Target, a CopY family transcriptional regulator from Clostridia (possibly one domain of it): MENKAFEISEAELEVIKVLWKTDKPMTAQEVCDTVVNKEWKYTTASTLLSRLVEKGAVAYKKKGKSYLYYPIIKKEDYKQSQTKNLVSKLYDGSVKNLAVSLFKAGEMSADDIEEIKKMFNL

Starting binder, a 64-residue minibinder: SNASEAGLSPAEQRNARFVRMFTGLLARKERLLAAVEREGKDEALARALRKEIAEIRAHLRVME

A model of the two together, with the target as the first chain:
Amino acid sequence: MENKAFEISEAELEVIKVLWKTDKPMTAQEVCDTVVNKEWKYTTASTLLSRLVEKGAVAYKKKGKSYLYYPIIKKEDYKQSQTKNLVSKLYDGSVKNLAVSLFKAGEMSADDIEEIKKMFNL
Amino acid sequence: SNASEAGLSPAEQRNARFVRMFTGLLARKERLLAAVEREGKDEALARALRKEIAEIRAHLRVME
Repeated sequence: MENKAFEISEAELEVIKVLWKTDKPMTAQEVCDTVVNKEWKYTTASTLLSRLVEKGAVAYKKKGKSYLYYPIIKKEDYKQSQTKNLVSKLYDGSVKNLAVSLFKAGEMSADDIEEIKKMFNL
Repeated sequence: SNASEAGLSPAEQRNARFVRMFTGLLARKERLLAAVEREGKDEALARALRKEIAEIRAHLRVME
């Protein structure tokens, strides 16, 4: 399993989060109806789903004239890759520098150090 | 301990701890940016901090 950085927009993230919460593939209309407080049109949901398919994050299968969408990437894998991207962008790939910065913020405990080690396999 | 997070999986507990840690980091970076902007002497540092803050905020949205 290879973790690759995906360039998912904030709108696209809202869509794939909906897919991650359900155990079953969803139509674009179902996604549209599920996204709270956005009041998206069908075409907005359909466009975002299509972009996620192009990026390899979501797949679909046909059901009659409709498509049923489901996530290819796992939520936890995506979160881990995004944390690694953050460390790369802000800390030159140094988990140590991240840990120092978090320690200076006053939120670092022994349990927190252990969780960072687990995330980066240290 | 894992038991203190009733109803959360180990992954969800880890996620909540990361959210807390990055929220604290964000708050400290925002305070630093405010100080740099008040002095108005280092626009490059202010710009870098704004970018860093935006990245941390985007990351928190992922971790939610």

The site is mostly helical. The binder's two helices meet a hydrophobic surface formed by target L86, L90, L98, L102, I116 and M119, bordered by basic K17, K79 and K89 and acidic E76, E107, D112 and E115. Every structure here, and every gain, loss or tie, is a computed estimate rather than a measurement.

What does F22Y/E64I do to the starting design? Binder F22 rests against target L86 and L98, and binder E64 forms a salt bridge with target K17.

Result: Predicted binding is far weaker, with no reliable pose. A hydroxyl among leucines may be costly, and isoleucine cannot form the salt bridge; either could be responsible.

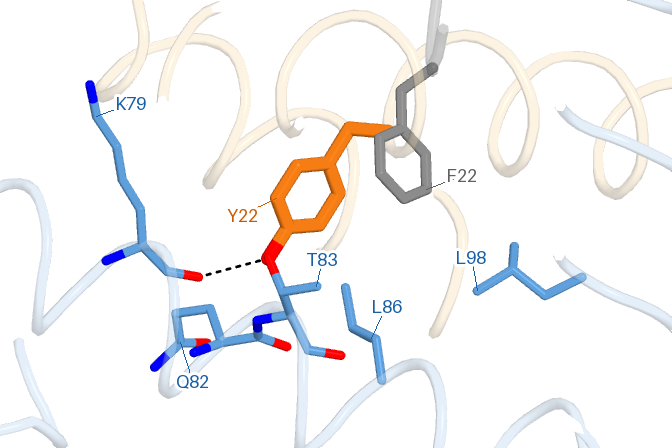
F22Y near target L86 and L98, with the old side chain gray, the new one orange and target residues blue. Only one of the repeated predictions is pictured each time, with dashes for its possible hydrogen bonds; the text follows the consensus of the predictions, so the two can differ.

How does A11H/I56F compare? Binder A11 grazes target E76, and binder I56 lies at the edge of target L86 and L90.

Result: It ranks far worse, and its placement is uncertain. Both side chains grow, so crowding is plausible.

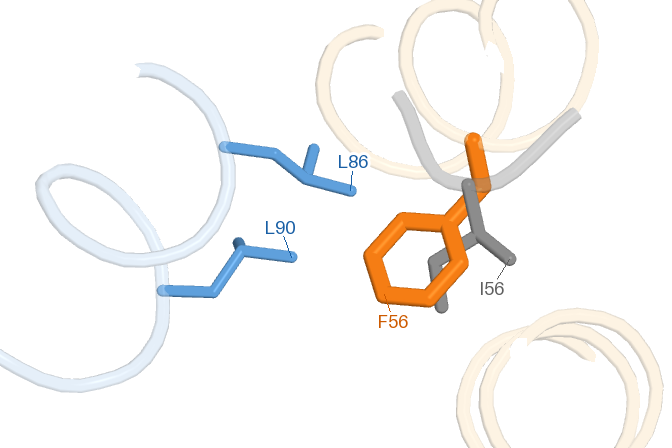
I56F beside target L86 and L90.

What about F18M/R20H? Binder F18 lies against target E115, I116 and M119, while binder R20 forms salt bridges with target E107 and D112.

Result: The ranking is about the same, so the start stays. M18 keeps only target M119, and H20 just brushes target E107. Neither the ring nor those salt bridges appears essential.

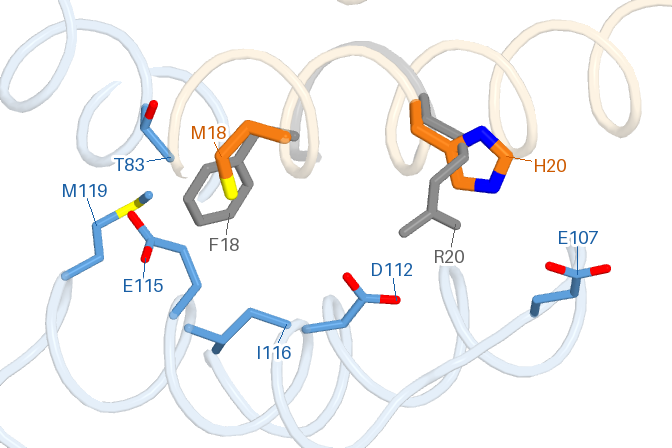
F18M/R20H with target E107, D112, E115, I116 and M119.

Where does N15Y/E55W land? Binder N15 hydrogen-bonds to target K79; binder E55 pairs with target K89 and touches L90.

Result: The calculation disfavors it and settles on no dependable pose. Large aromatics may fit these polar positions poorly, and tryptophan gives up the charge pair.

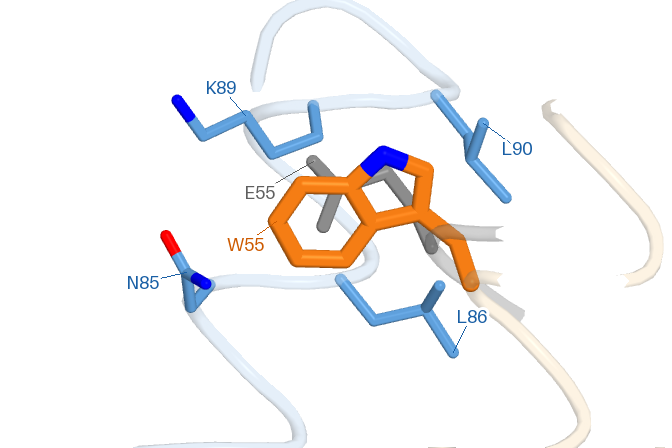
E55W near target L86, K89 and L90.

What happens with A11V/N15K? Again, binder A11 is just within reach of target E76, and binder N15 bonds to target K79.

Result: This design scores far below the start and cannot be placed with confidence. The new lysine may repel target K79, though the valine could also contribute.

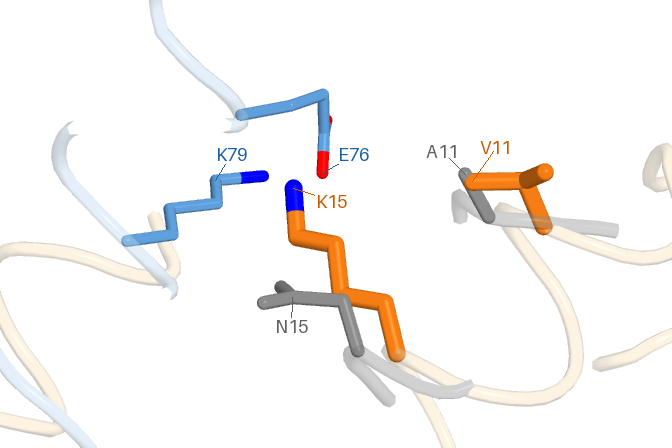
A11V/N15K beside target E76 and K79.

And F22G/L49I? Binder F22 covers target L86 and L98, whereas binder L49 has no consistent contact with the target.

Result: It ranks far worse, leaving the pose unresolved. Glycine removes the ring and tends to destabilize helices, making it the likelier cause, although L49I might disturb the binder's own fold.

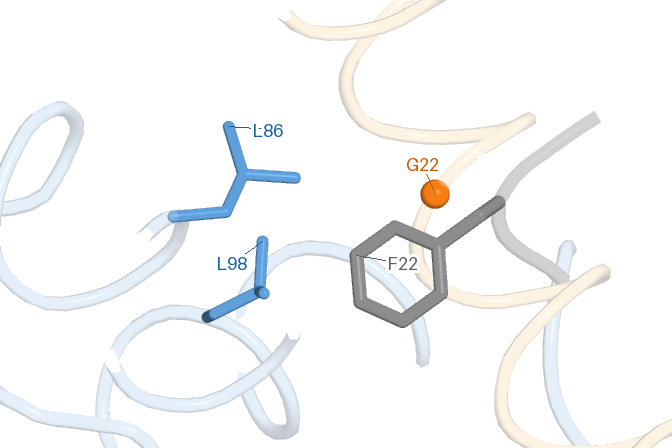
F22G near target L86 and L98.

How does F18Y/I56Q fare? Binder F18 meets target E115, I116 and M119, and binder I56 lightly touches target L86 and L90.

Result: Predicted binding is much weaker, and no trustworthy pose emerges. Both replacements bring polar groups toward hydrophobic surface, where they may lack hydrogen-bond partners.

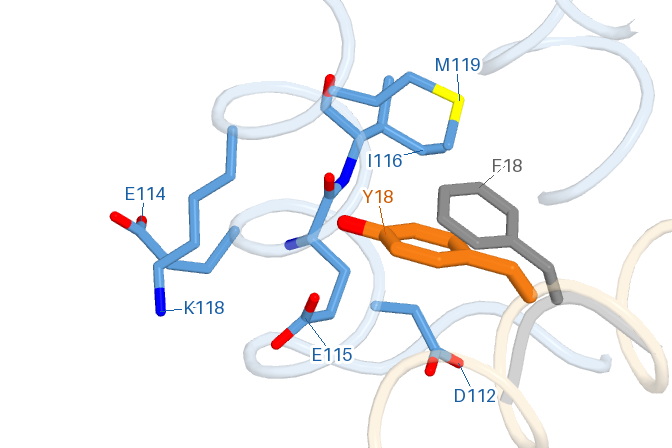
F18Y, laid onto the earlier design's pose, near target E115, I116 and M119.

What follows from R17V/M63N? Binder R17 leans on target E115, and binder M63 skims target K79.

Result: The design scores below the start, with an uncertain pose. The modest original contacts do not explain this; valine and asparagine may simply suit helices less well.

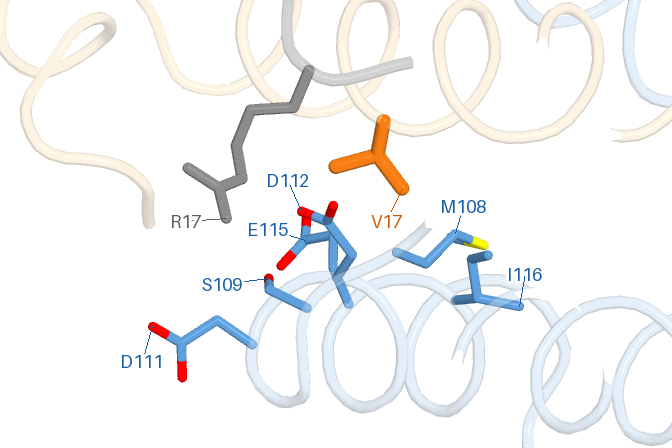
R17V near target D111, D112 and E115.

How is A11H/L25Y judged? Binder A11 sits at the margin of target E76, while binder L25 nestles against target S101 and L102.

Result: It is disfavored by the calculation, and its position is unclear. Tyrosine may be too bulky here, but A11H has now appeared in two poorer designs and could share the blame.

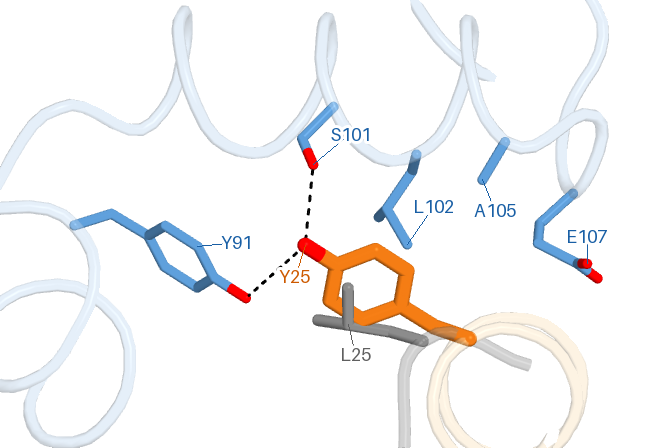
L25Y among target Y91, S101 and L102.

What if two acids are shortened, in E55D/E64D? Binder E55 makes a salt bridge to target K89 and touches L90; binder E64 pairs with target K17.

Result: The ranking is essentially level, and the start remains the best design so far. Both aspartates only graze those lysines. Binder R28 loses its hydrogen bond to the target K104 backbone, while binder M21 gains target I116. These salt bridges seem dispensable.

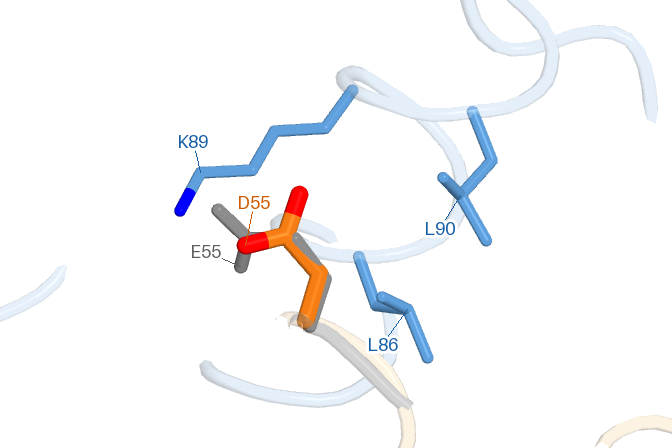
E55D facing target L86, K89 and L90.

What comes of A11K/N15D? The old binder residues offer a faint contact with target E76 and a hydrogen bond to target K79, respectively.

Result: Predicted binding is about unchanged, so neither replacement is kept. K11 lies against target E76, and D15 forms a salt bridge with target K79 but also approaches E76, so attraction and repulsion may cancel. Elsewhere, binder M21 gains target I116, binder L25 loses target S101, and binder R28 loses its backbone bond.

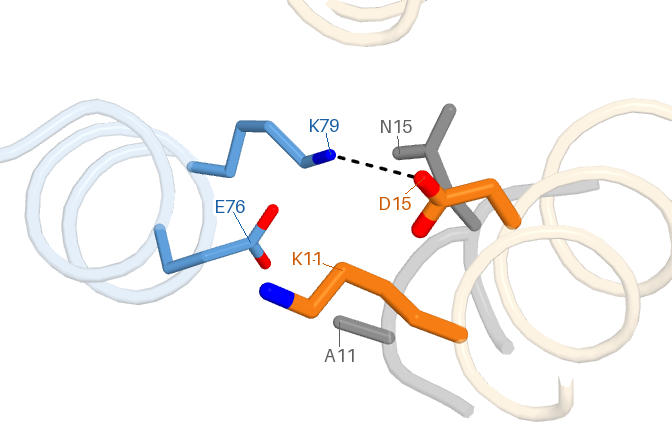
A11K/N15D with target E76 and K79.

Does R14K/F18L shift the balance? Binder R14 contacts target E115, and binder F18 spans target E115, I116 and M119.

Result: It scores about even with the start, which stays. K14 touches target E115 and M119, and L18 retains only M119. As with methionine, a nonaromatic hydrophobic residue seems sufficient at binder position 18.

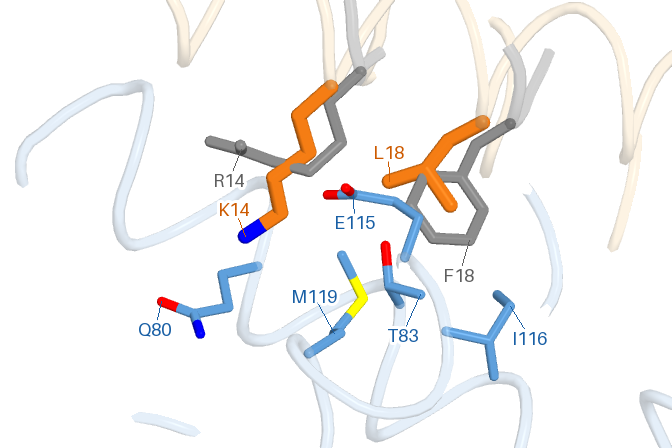
R14K/F18L near target E115, I116 and M119.

What is the effect of M21L/E52D? Binder M21 sits against target L102 and D112, and binder E52 against target L90.

Result: The calculation favors it, and both replacements carry forward. L21 keeps methionine's partners and adds target E107, while D52 still meets target L90. Binder N15 trades its bond to target K79 for the E76 backbone, and binder E12 now contacts target E76 despite their like charges. Binder L25 loses its packing with target L102, and binder E55 with target L90. Leucine, being less flexible, may seat the helix better, but neither replacement is tested alone.

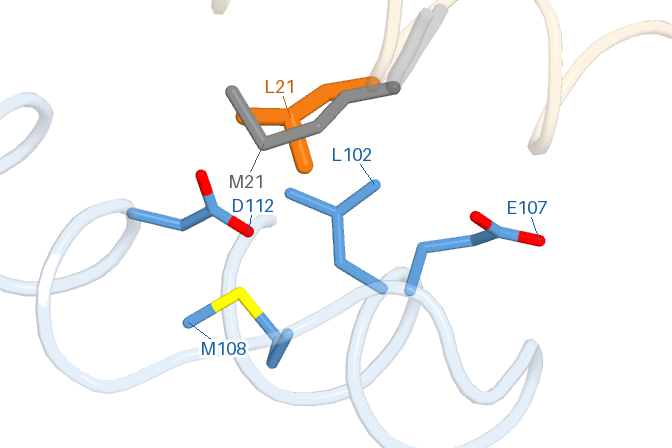
M21L among target L102, E107 and D112.

On this new background, what does R17E/H59Y do? Binder R17 now touches target D111 and E115. Binder H59 lies along target Q82, T83 and L86, hydrogen-bonding to T83.

Result: Predicted binding is stronger, making this the best design so far. Y59 keeps the same partners and the hydrogen bond, and its larger ring may cover them more fully. E17 still meets target E115 but places a negative charge near target D112, so it may be merely tolerated; the credit cannot be divided. Binder N15 gains packing with target K79, and binder R28 loses it with target K104.

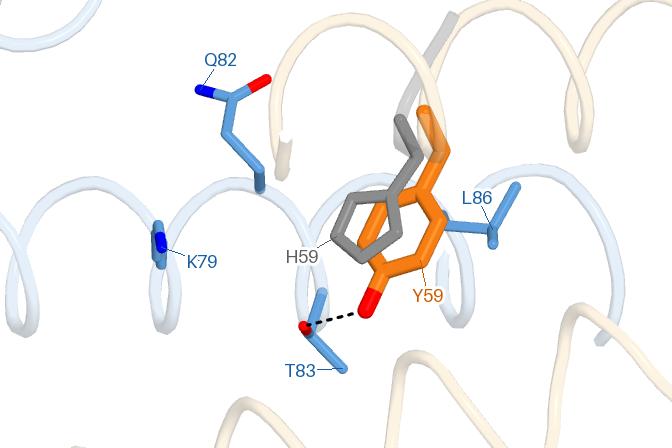
H59Y against target Q82, T83 and L86.

How does F22Q/L25M compare with that design? Binder F22 rests on target L86 and L98, while binder L25 now only skirts target Y91, S101, L102, A105 and E107.

Result: It falls far below the best design so far and has no convincing pose. Tyrosine, glycine and glutamine at binder position 22 all accompany large drops. That suggests phenylalanine matters, though each came with another replacement.

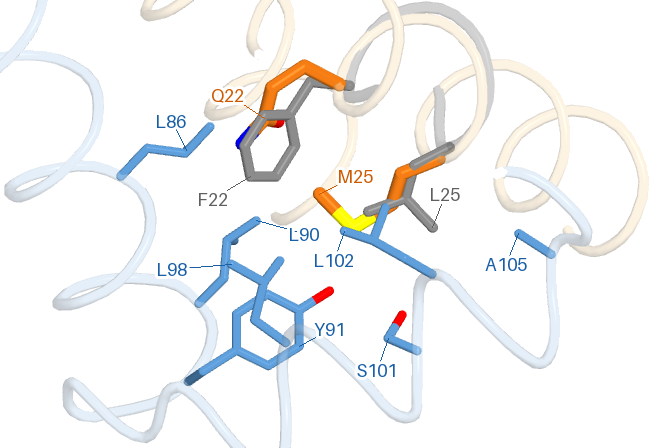
F22Q/L25M, laid onto the earlier design's pose, near target L86, L98 and L102.

What about E12T/L25Q? Binder E12 contacts the similarly charged target E76, and binder L25 loosely borders the patch around target Y91 and L102.

Result: This design ranks worse. T12 hardly reaches target E76, while Q25 hydrogen-bonds to target Y91 and contacts L102. Binder F22 and V62 gain target Y91 and Y78, respectively, but binder R14, L21 and D52 lose target E115, D112 and L90. The new bond may not repay those losses or the cost of moving an amide out of water.

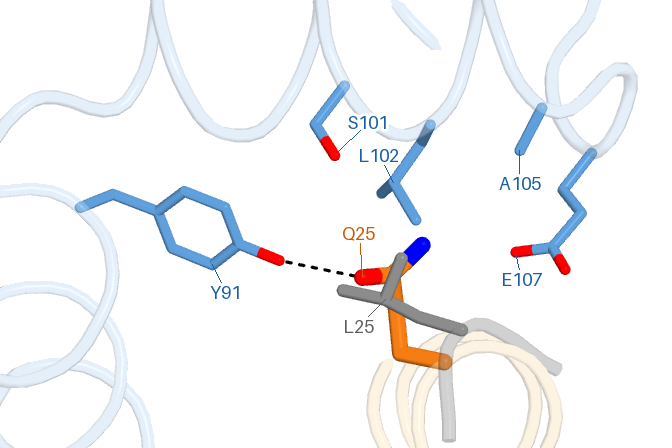
L25Q beside target Y91 and L102.

The best design overall carries R17E/M21L/E52D/H59Y, ranks far better than the start and has a confidently predicted interface: SNASEAGLSPAEQRNAEFVRLFTGLLARKERLLAAVEREGKDEALARALRKDIAEIRAYLRVME

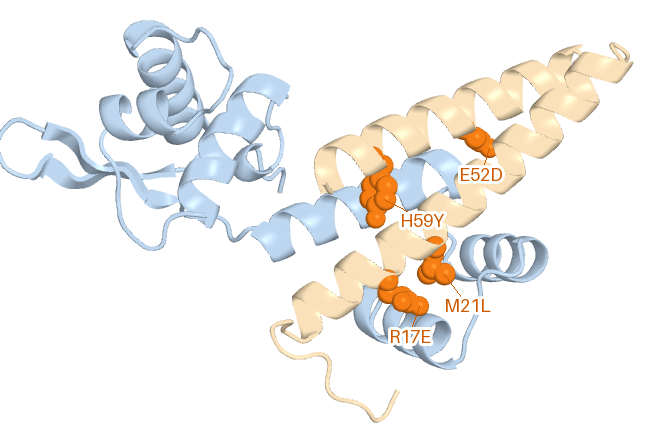
The final complex, with the target pale blue, the binder pale orange and the changed side chains as orange spheres.

What, then, does this target want? The predictions favor a hydrophobic center on the binder: F22 against target L86 and L98, L21 against target L102, I56 against target L86 and L90, and phenylalanine, leucine or methionine at position 18 against target M119. The favored design also lays Y59 along target Q82, T83 and L86, with a hydrogen bond to T83, and keeps D52 by target L90.

At the rim, the predictions accept a small polar or acidic residue at binder position 15, near target E76 and K79, and the salt bridges from binder positions 20, 55 and 64 appear optional. With the caution that every replacement was tested in a pair, they argue against replacing binder F22 or L25, adding polar groups at 18 or 56, adding aromatic bulk at 15, 55 or 56, and placing a lysine next to target K79.